The target is a DUF4862 domain-containing protein from Micrococcaceae.

Target sequence: MSLIVGAYPAQPEGFTQRQFFEAIAQIPAIRGLEVPYRATGGDPWPAGAPAGWSAVVTAIPGTMQRVGLDRHFGLASVDPEGRRAAIDFTAGVREYVTGLRDQGHPVEAVALHSAPPWRGAAPAFAESLAEILDWDWSGTSLVVEHCDAPRQGRDPEKGFLSIQAEIDVVRSLKDRGHGIGMLVNWARSVIETRQSRTAAEHIAYARDAGVLSGLMFSGCSGEATEFGYPWIDAHLPAVEVEGAPVSSLLNAREIARCLRAAGELPITGFKVGLPQDAVSAEDRASLLRQMCALMAANVPAGRS

Starting minibinder: SDEEKKKIFDKYFDQIKELADKLSKIDKSEKFKNALKRAKDLYEEAKKGVSDEHVKRVKELYDEYSELFYGKL

Backbone model:
Amino acid sequence: MSLIVGAYPAQPEGFTQRQFFEAIAQIPAIRGLEVPYRATGGDPWPAGAPAGWSAVVTAIPGTMQRVGLDRHFGLASVDPEGRRAAIDFTAGVREYVTGLRDQGHPVEAVALHSAPPWRGAAPAFAESLAEILDWDWSGTSLVVEHCDAPRQGRDPEKGFLSIQAEIDVVRSLKDRGHGIGMLVNWARSVIETRQSRTAAEHIAYARDAGVLSGLMFSGCSGEATEFGYPWIDAHLPAVEVEGAPVSSLLNAREIARCLRAAGELPITGFKVGLPQDAVSAEDRASLLRQMCALMAANVPAGRS
Amino acid sequence: SDEEKKKIFDKYFDQIKELADKLSKIDKSEKFKNALKRAKDLYEEAKKGVSDEHVKRVKELYDEYSELFYGKL
């Protein structure tokens, strides 16, 4: 299994960052990085990361930064100005993708999101994606990453469209010949319902509809931890990883169940973070190494 | 105009306050502590009148706060 790893939540800042990426470059299971596009632009390719590794660009940090400044911002926005702003923001993502490719880094996919919460609609999202899909992406795929949808009686972390609405939009675009799919994030599905089984259910929904393209593991907890408040979307490691919160709901059994439900996909990996403590570049690399080992140990029989 | 500068400043500073409240529950870093001090200093300066420099600084400070809270999503 060849993994895409979201390392940016765990990577150190400053002069030890190169050491960290040099250390994880030695992990054979990693083929590439999930890298963030922020409100101010995309991260430079990390020093010490192999030039031949691929990228999956996620727009979620920049999307949430923009929603925080303007509640109408988003590809799904019913407000035309907010929707246009999100399309313009996505043009910046395309420029970042072009830059990465010009530097010699393959870009496998861009993950986009159905922001904003409360003010979004599936038809508006479909219009935005149809426009974006007409741009020249030079072979880079697009995926919609599902984030927690609103549920009665609780405040969501992201509050984007339901997975059914996102699947319907993506399927409709795919039926018209567009190259687009769904990406499921384990924690983001679980946070939505506060039940671990939801991740495999969302995987099955997207697979049965013929649109599942990616699966990224990330953990969450129903209890407060050193990562923050209960149900915070902060990418907890699996509970088996040294130093992980004992209440992390992500575990080996859930990884195996979700890999079995998903089957083989273009994009499989994980995104994990660290609490605020000062942790050496080597300890941060050990976190990612342990997650890679856990993923490998739980691949269904008969899959290479 | 002076009114437009103040409206822009207040919009950004209100968002900084919201983020600071959220971050205070989860972030103990020196980076956040430094950002809190700079927000306080900027607010006290801007009471005397909002300049073009204050507008620039409040936007930069918002970017820093939003990066602390959203940047690892």

All structures and effects on binding described here are computed, not measured.

## I26V+Y62K+E67D

The starting binder is our template, the design each mutant is made from and compared with. Its I26 rests on target G228 and I232, Y62 hydrogen-bonds to the backbone of target Q65 and L69, and E67 engages target R38 and Q65. What does I26V+Y62K+E67D do?

It is predicted to be very damaging. V26 still packs and D67 keeps the salt bridge to R38, but the hydrogen bonds from positions 62 and 67 vanish, as does binder Y12's contact with L69. Losing the tyrosine may matter most.

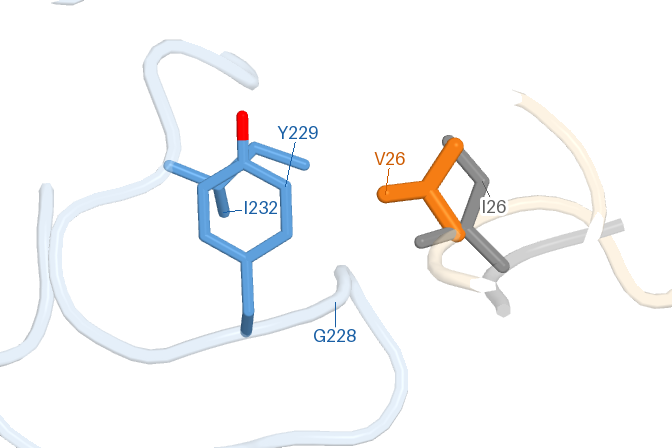
I26V beside target G228, Y229 and I232, with the old side chain gray, the new orange and the target blue. Dashes in these pictures mark polar contacts in a single prediction; the description keeps to bonds found in a majority of the models.

## K11Y+Y70V

Binder K11 grazes target L69, while Y70 lies against target M64 and Q65. How does K11Y+Y70V fare?

The pair is computed to be strongly unfavorable, with no reliable bound arrangement. Valine is probably too small to cover the same surface.

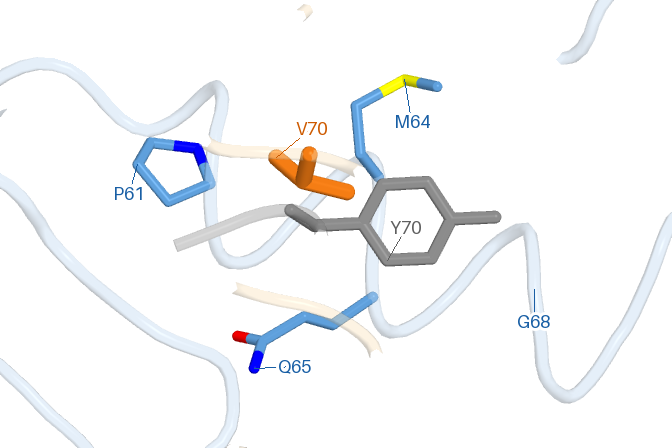
Y70V beside target M64 and Q65.

## D27R+K28T+E67Y

Binder D27 has no lasting contact, K28 brushes target Q276, and E67 pairs with target R38. What about D27R+K28T+E67Y?

This mutant is predicted to be damaging. Y67 lies against target R38 and P61, and despite gains elsewhere, binder G71 loses its backbone hydrogen bond to R38. The bulky ring may shift the binder's tail.

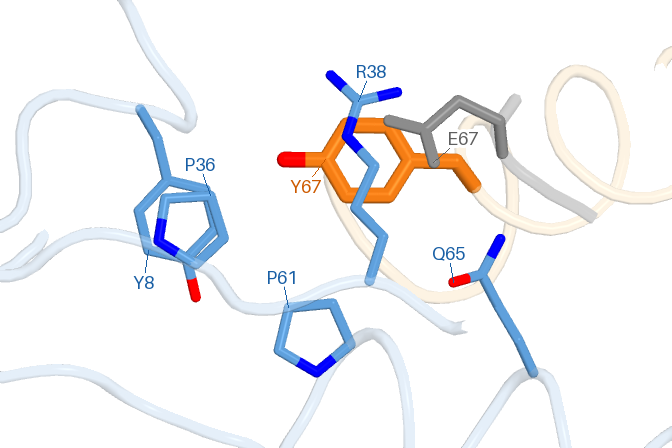
E67Y beside target R38, P61 and Q65.

## Y12F+Y70D+L73I

Binder Y12 touches target L69, and Y70 covers target M64 and Q65. The terminal L73 nestles against target I60, M64 and K158. What follows from Y12F+Y70D+L73I?

The combination is computed to be highly unfavorable, and the binder cannot be placed with confidence. A short, charged aspartate likely suits the greasy methionine poorly.

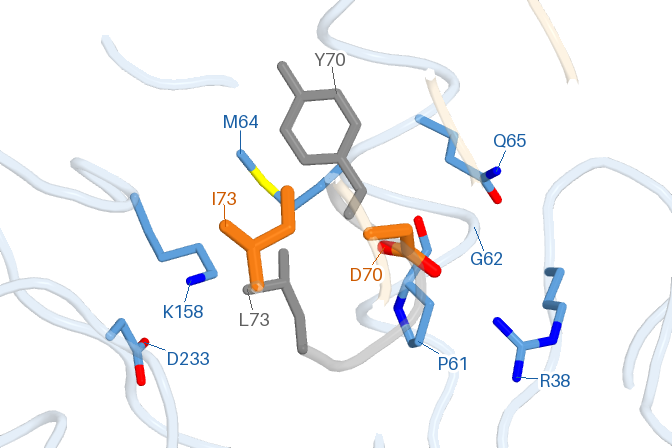
L73I and Y70D overlaid on the template's pose, near target M64, Q65 and K158.

## D63P+Y70L

Binder D63 skims target T40 and Q65, two helical turns before Y70 meets target M64. What does D63P+Y70L bring?

It is predicted to be severely damaging, leaving no convincing complex. Proline may disrupt the third helix, and leucine lacks tyrosine's flat face.

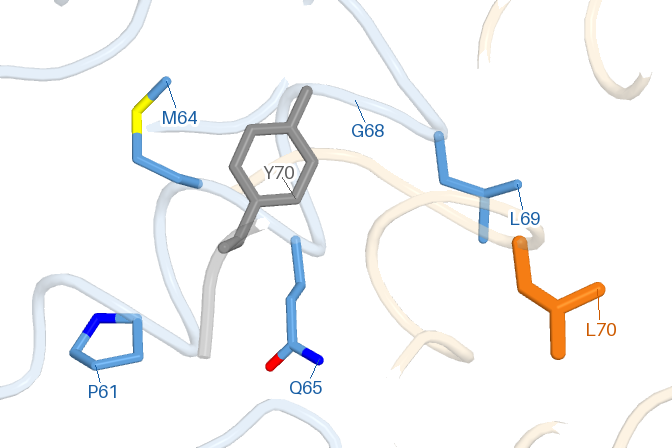
Y70L overlaid on the template's pose, near target M64 and Q65.

## K11L+Y70D

And K11L+Y70D, which alters the binder's light touch on target L69 and its ring over target M64 and Q65?

These mutations are computed to be very unfavorable, and no dependable pose emerges. The loss of Y70 is the recurring suspect.

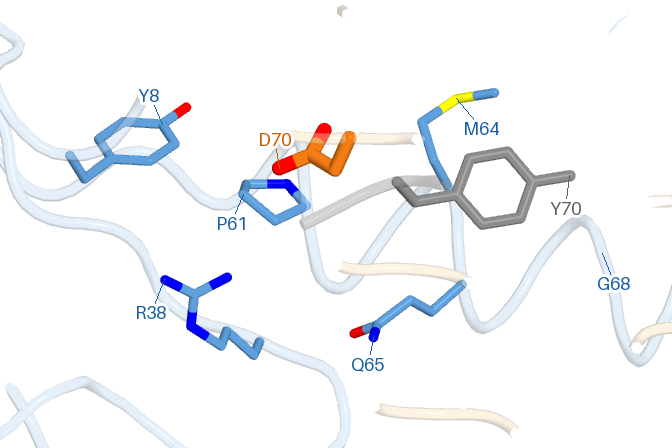
Y70D beside target P61, M64 and Q65.

## I26N+K31H+L73R

Binder I26 contacts target G228 and I232, K31 forms a salt bridge with target E13, and L73's backbone hydrogen-bonds to target Y8 and K271. How does I26N+K31H+L73R compare?

It is predicted to be damaging. N26 loses I232, H31 makes just a hydrogen bond to E13, and R73 moves toward target R188, Y229 and I232. A long, positive side chain may fit poorly among the target's lysines.

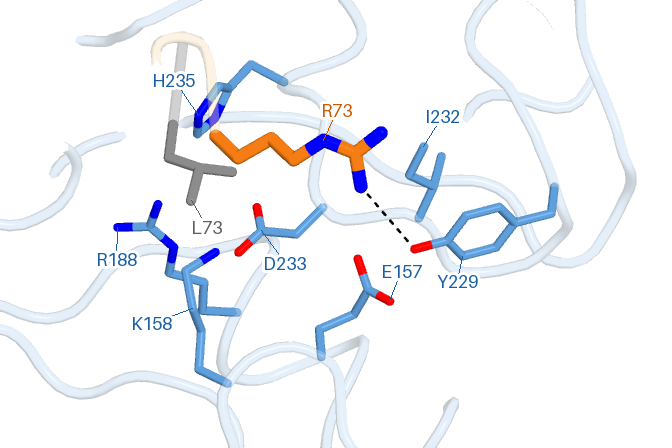
L73R near target K158, R188, Y229 and I232.

## K47L+L73T

Binder K47 has no steady partner, while L73 sits against target I60, M64 and K158. What happens with K47L+L73T?

The mutant is computed to be favorable and becomes the template. L47 stays out of contact. T73 keeps touching I60 and K158 and adds hydrogen bonds to target K158 and R188. Threonine's methyl and hydroxyl plausibly suit this partly polar site, though neither mutation is tested alone.

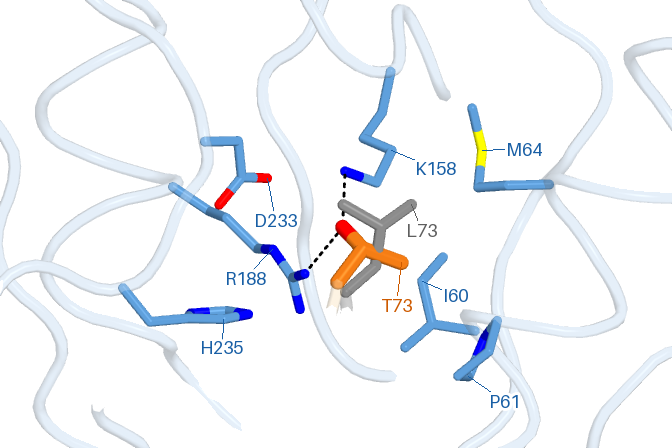
L73T beside target I60, K158 and R188.

## Y70W+K72R+T73L

Binder Y70 covers target M64 and Q65, K72 contacts target P9 and H235, and T73 bonds to target K158 and R188. Where does Y70W+K72R+T73L lead?

The trio is computed to be unfavorable. W70 reaches K158, but R72 hardly meets the target, L73 hydrogen-bonds only through its backbone, and binder E67 and G71 lose their polar links to target R38. The larger ring and missing hydroxyl may together displace the tail.

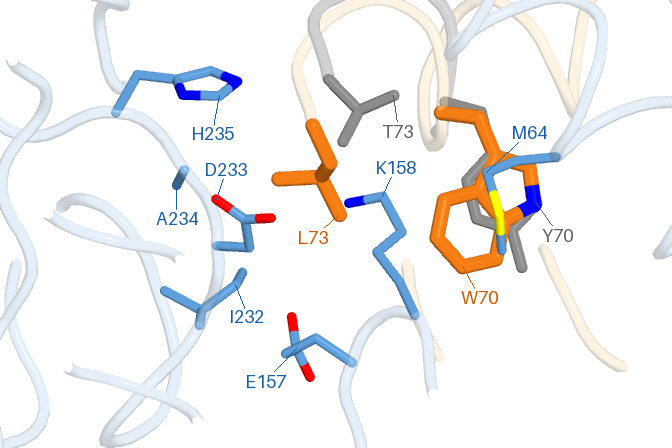
T73L and Y70W near target M64, K158 and H235.

## Y62E+Y70W

Binder Y62 leans on target L69 and bonds to the backbone of target Q65, a residue Y70 also touches. What if both change, in Y62E+Y70W?

This is predicted to be highly damaging, with no trustworthy placement. Glutamate is probably a poor substitute for a ring against leucine.

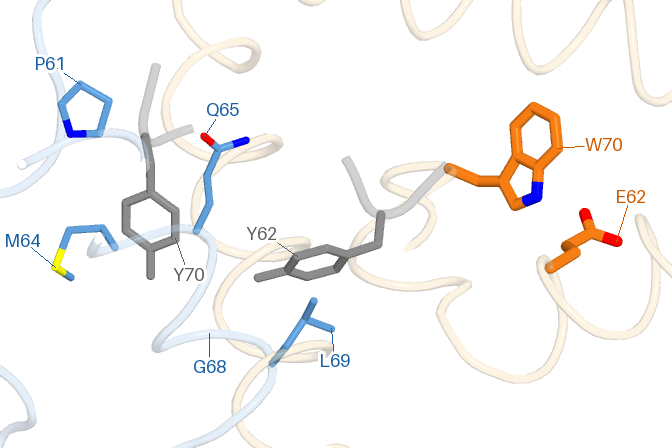
Y70W and Y62E overlaid on the template's pose, near target M64, Q65 and L69.

## D27N+K31N+Y62D

Binder D27 now grazes target Q276, K31 pairs with target E13, and Y62 holds target Q65 and L69. What comes of D27N+K31N+Y62D?

The set is computed to be strongly unfavorable and yields no clear complex. Shorter side chains likely sacrifice both the salt bridge and the tyrosine's contacts.

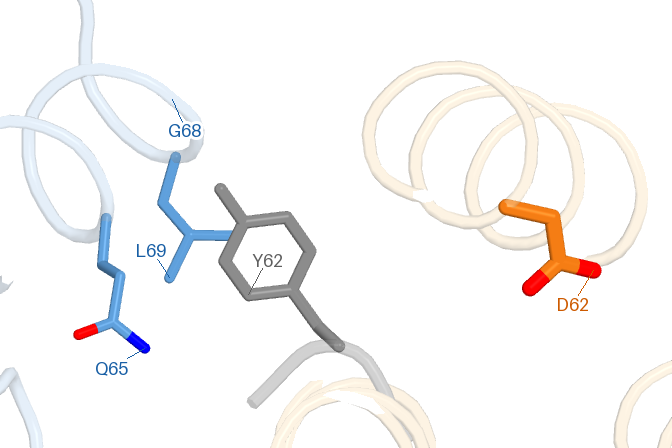
Y62D overlaid on the template's pose, near target Q65, G68 and L69.

## E18N+H54G+K72R

Binder E18 and H54 make no lasting contacts, while K72 rests on target P9 and bonds through its backbone to target H235. How does E18N+H54G+K72R do?

It is predicted to be advantageous, and all three mutations join the template. R72 keeps lysine's contacts and adds a hydrogen bond to target L274's backbone. Arginine's extra donors may help when the tail is suitably placed, as it apparently is not alongside W70 and L73. The other two mutations could also contribute.

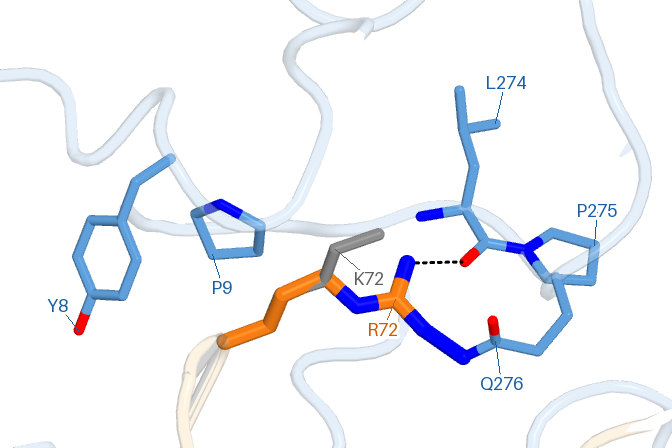
K72R beside target P9 and L274.

## S66K+R72L

Binder S66 hydrogen-bonds to target Q65, and R72 reaches target P9, H235 and L274. What is the effect of S66K+R72L?

Together they are predicted to be very damaging, leaving the binder's position uncertain. Leucine's side chain cannot hydrogen-bond, and lysine may crowd Q65.

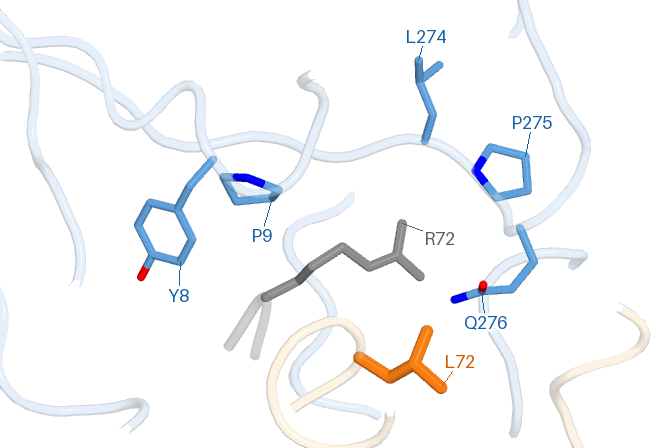
R72L overlaid on the template's pose, near target P9 and L274.

## D27I+E67L

Binder D27 has no steady partner here, whereas E67 makes a salt bridge to target R38 and a hydrogen bond to target Q65. Does D27I+E67L change anything?

It is predicted to be tolerated, about level with the template, which stays. I27 makes no lasting contact, and L67 still lies against R38. Packing may therefore matter more than charge at position 67.

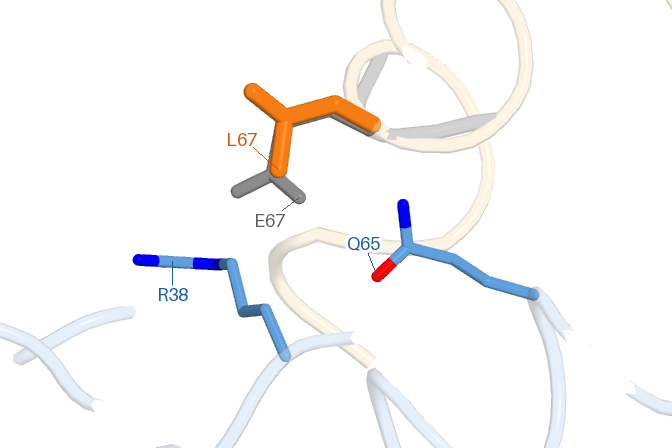
E67L beside target R38 and Q65.

## Y62F+Y70H

Binder Y62 hydrogen-bonds to the backbone of target Q65 and L69, and Y70 covers target M64 and Q65. What do the different rings of Y62F+Y70H do?

They are computed to be highly unfavorable. Both still pack, but F62 cannot make the hydrogen bonds, and binder S66 and G71 lose theirs too. Y62's hydroxyl seems important, although H70 may share the blame.

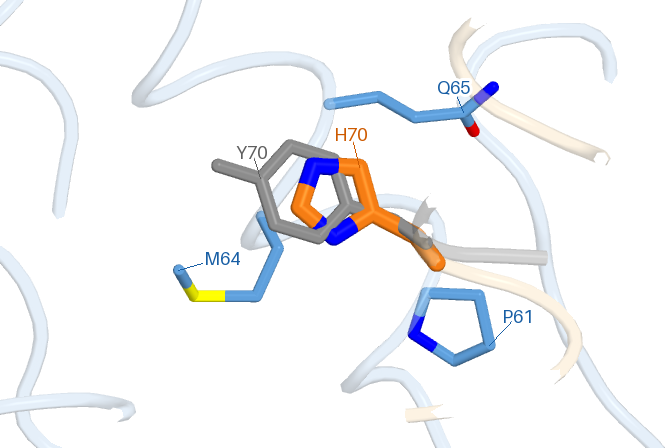
Y70H beside target P61, M64 and Q65.

## D10E+Q15A

In the binder's first helix, D10 has no stable contact and Q15 only brushes target G68 and L69. What about D10E+Q15A?

The pair is computed to be favorable and is carried into the template. A15 and binder K11 now both settle against L69, while E10 stays free. The small alanine may let the helix approach more closely, though its effect is not isolated.

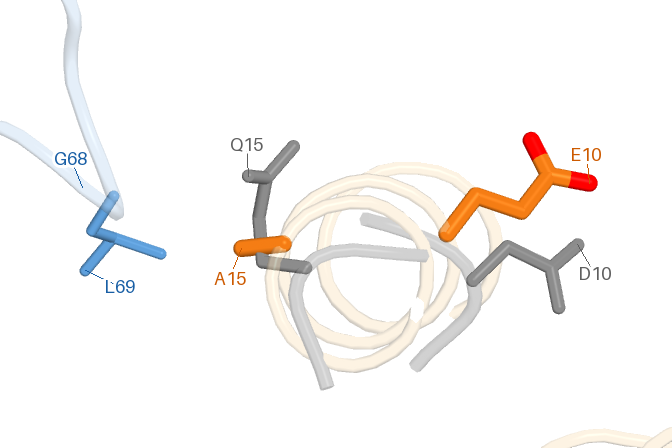
Q15A and D10E with target G68 and L69.

## Y12L+S66H

Binder Y12 rests on target L69, and S66 bonds to target Q65. How does Y12L+S66H turn out?

It is predicted to be severely damaging. H66 contacts target M64 and Q65, but L12 scarcely reaches L69, and binder K11 and A15 lose it too. A smaller residue at 12 or a bulkier one at 66 may loosen the first helix's fit.

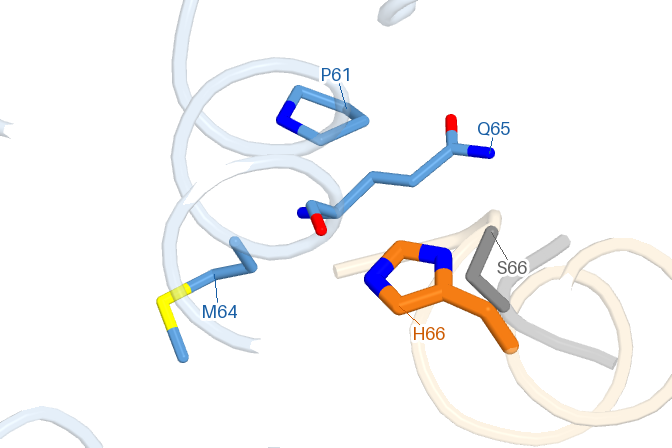
S66H beside target P61, M64 and Q65.

## What this target wants

The best design carries D10E+Q15A+E18N+K47L+H54G+K72R+L73T. Together these are computed to be strongly favorable over the start, with a confidently modelled interface.

Final sequence: SDEEKKKIFEKYFDAIKNLADKLSKIDKSEKFKNALKRAKDLYEEALKGVSDEGVKRVKELYDEYSELFYGRT

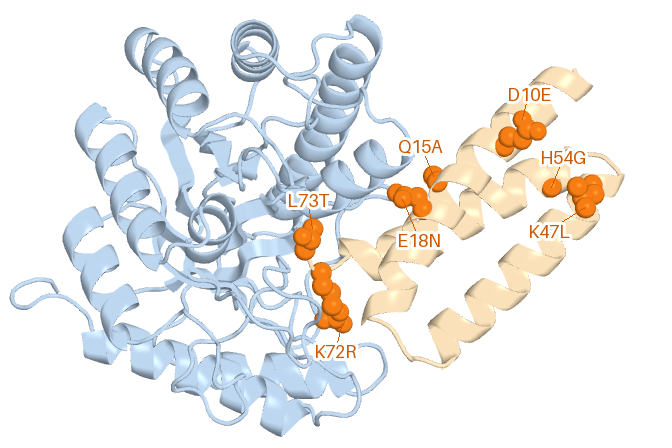
The final complex, with the target pale blue, the binder pale orange and side chains changed from the start as orange spheres.

The mutations come in groups, so single-position preferences are inferences. The predictions favor tyrosines at binder positions 62 and 70, with a small hydrogen-bonding serine at 66, along target M64, Q65 and L69. Binder K11, Y12 and a compact A15 also gather around L69. Hydrophobic I26 meets target Y229 and I232, and positive K31 pairs with target E13. Position 67 accepts glutamate or leucine against target R38.

At the tail, the predictions favor keeping G71's backbone bond to R38, followed by arginine and threonine. In the final model, R72 bonds to the backbone of target Y8, P9 and Q11 and pairs with E13, while T73 hydrogen-bonds to target K158 and R188.

They argue against replacing Y62 or Y70, even with other rings, and more tentatively against shrinking Y12, adding bulk at 66 or 73, or removing the positive charge at 31 or 72.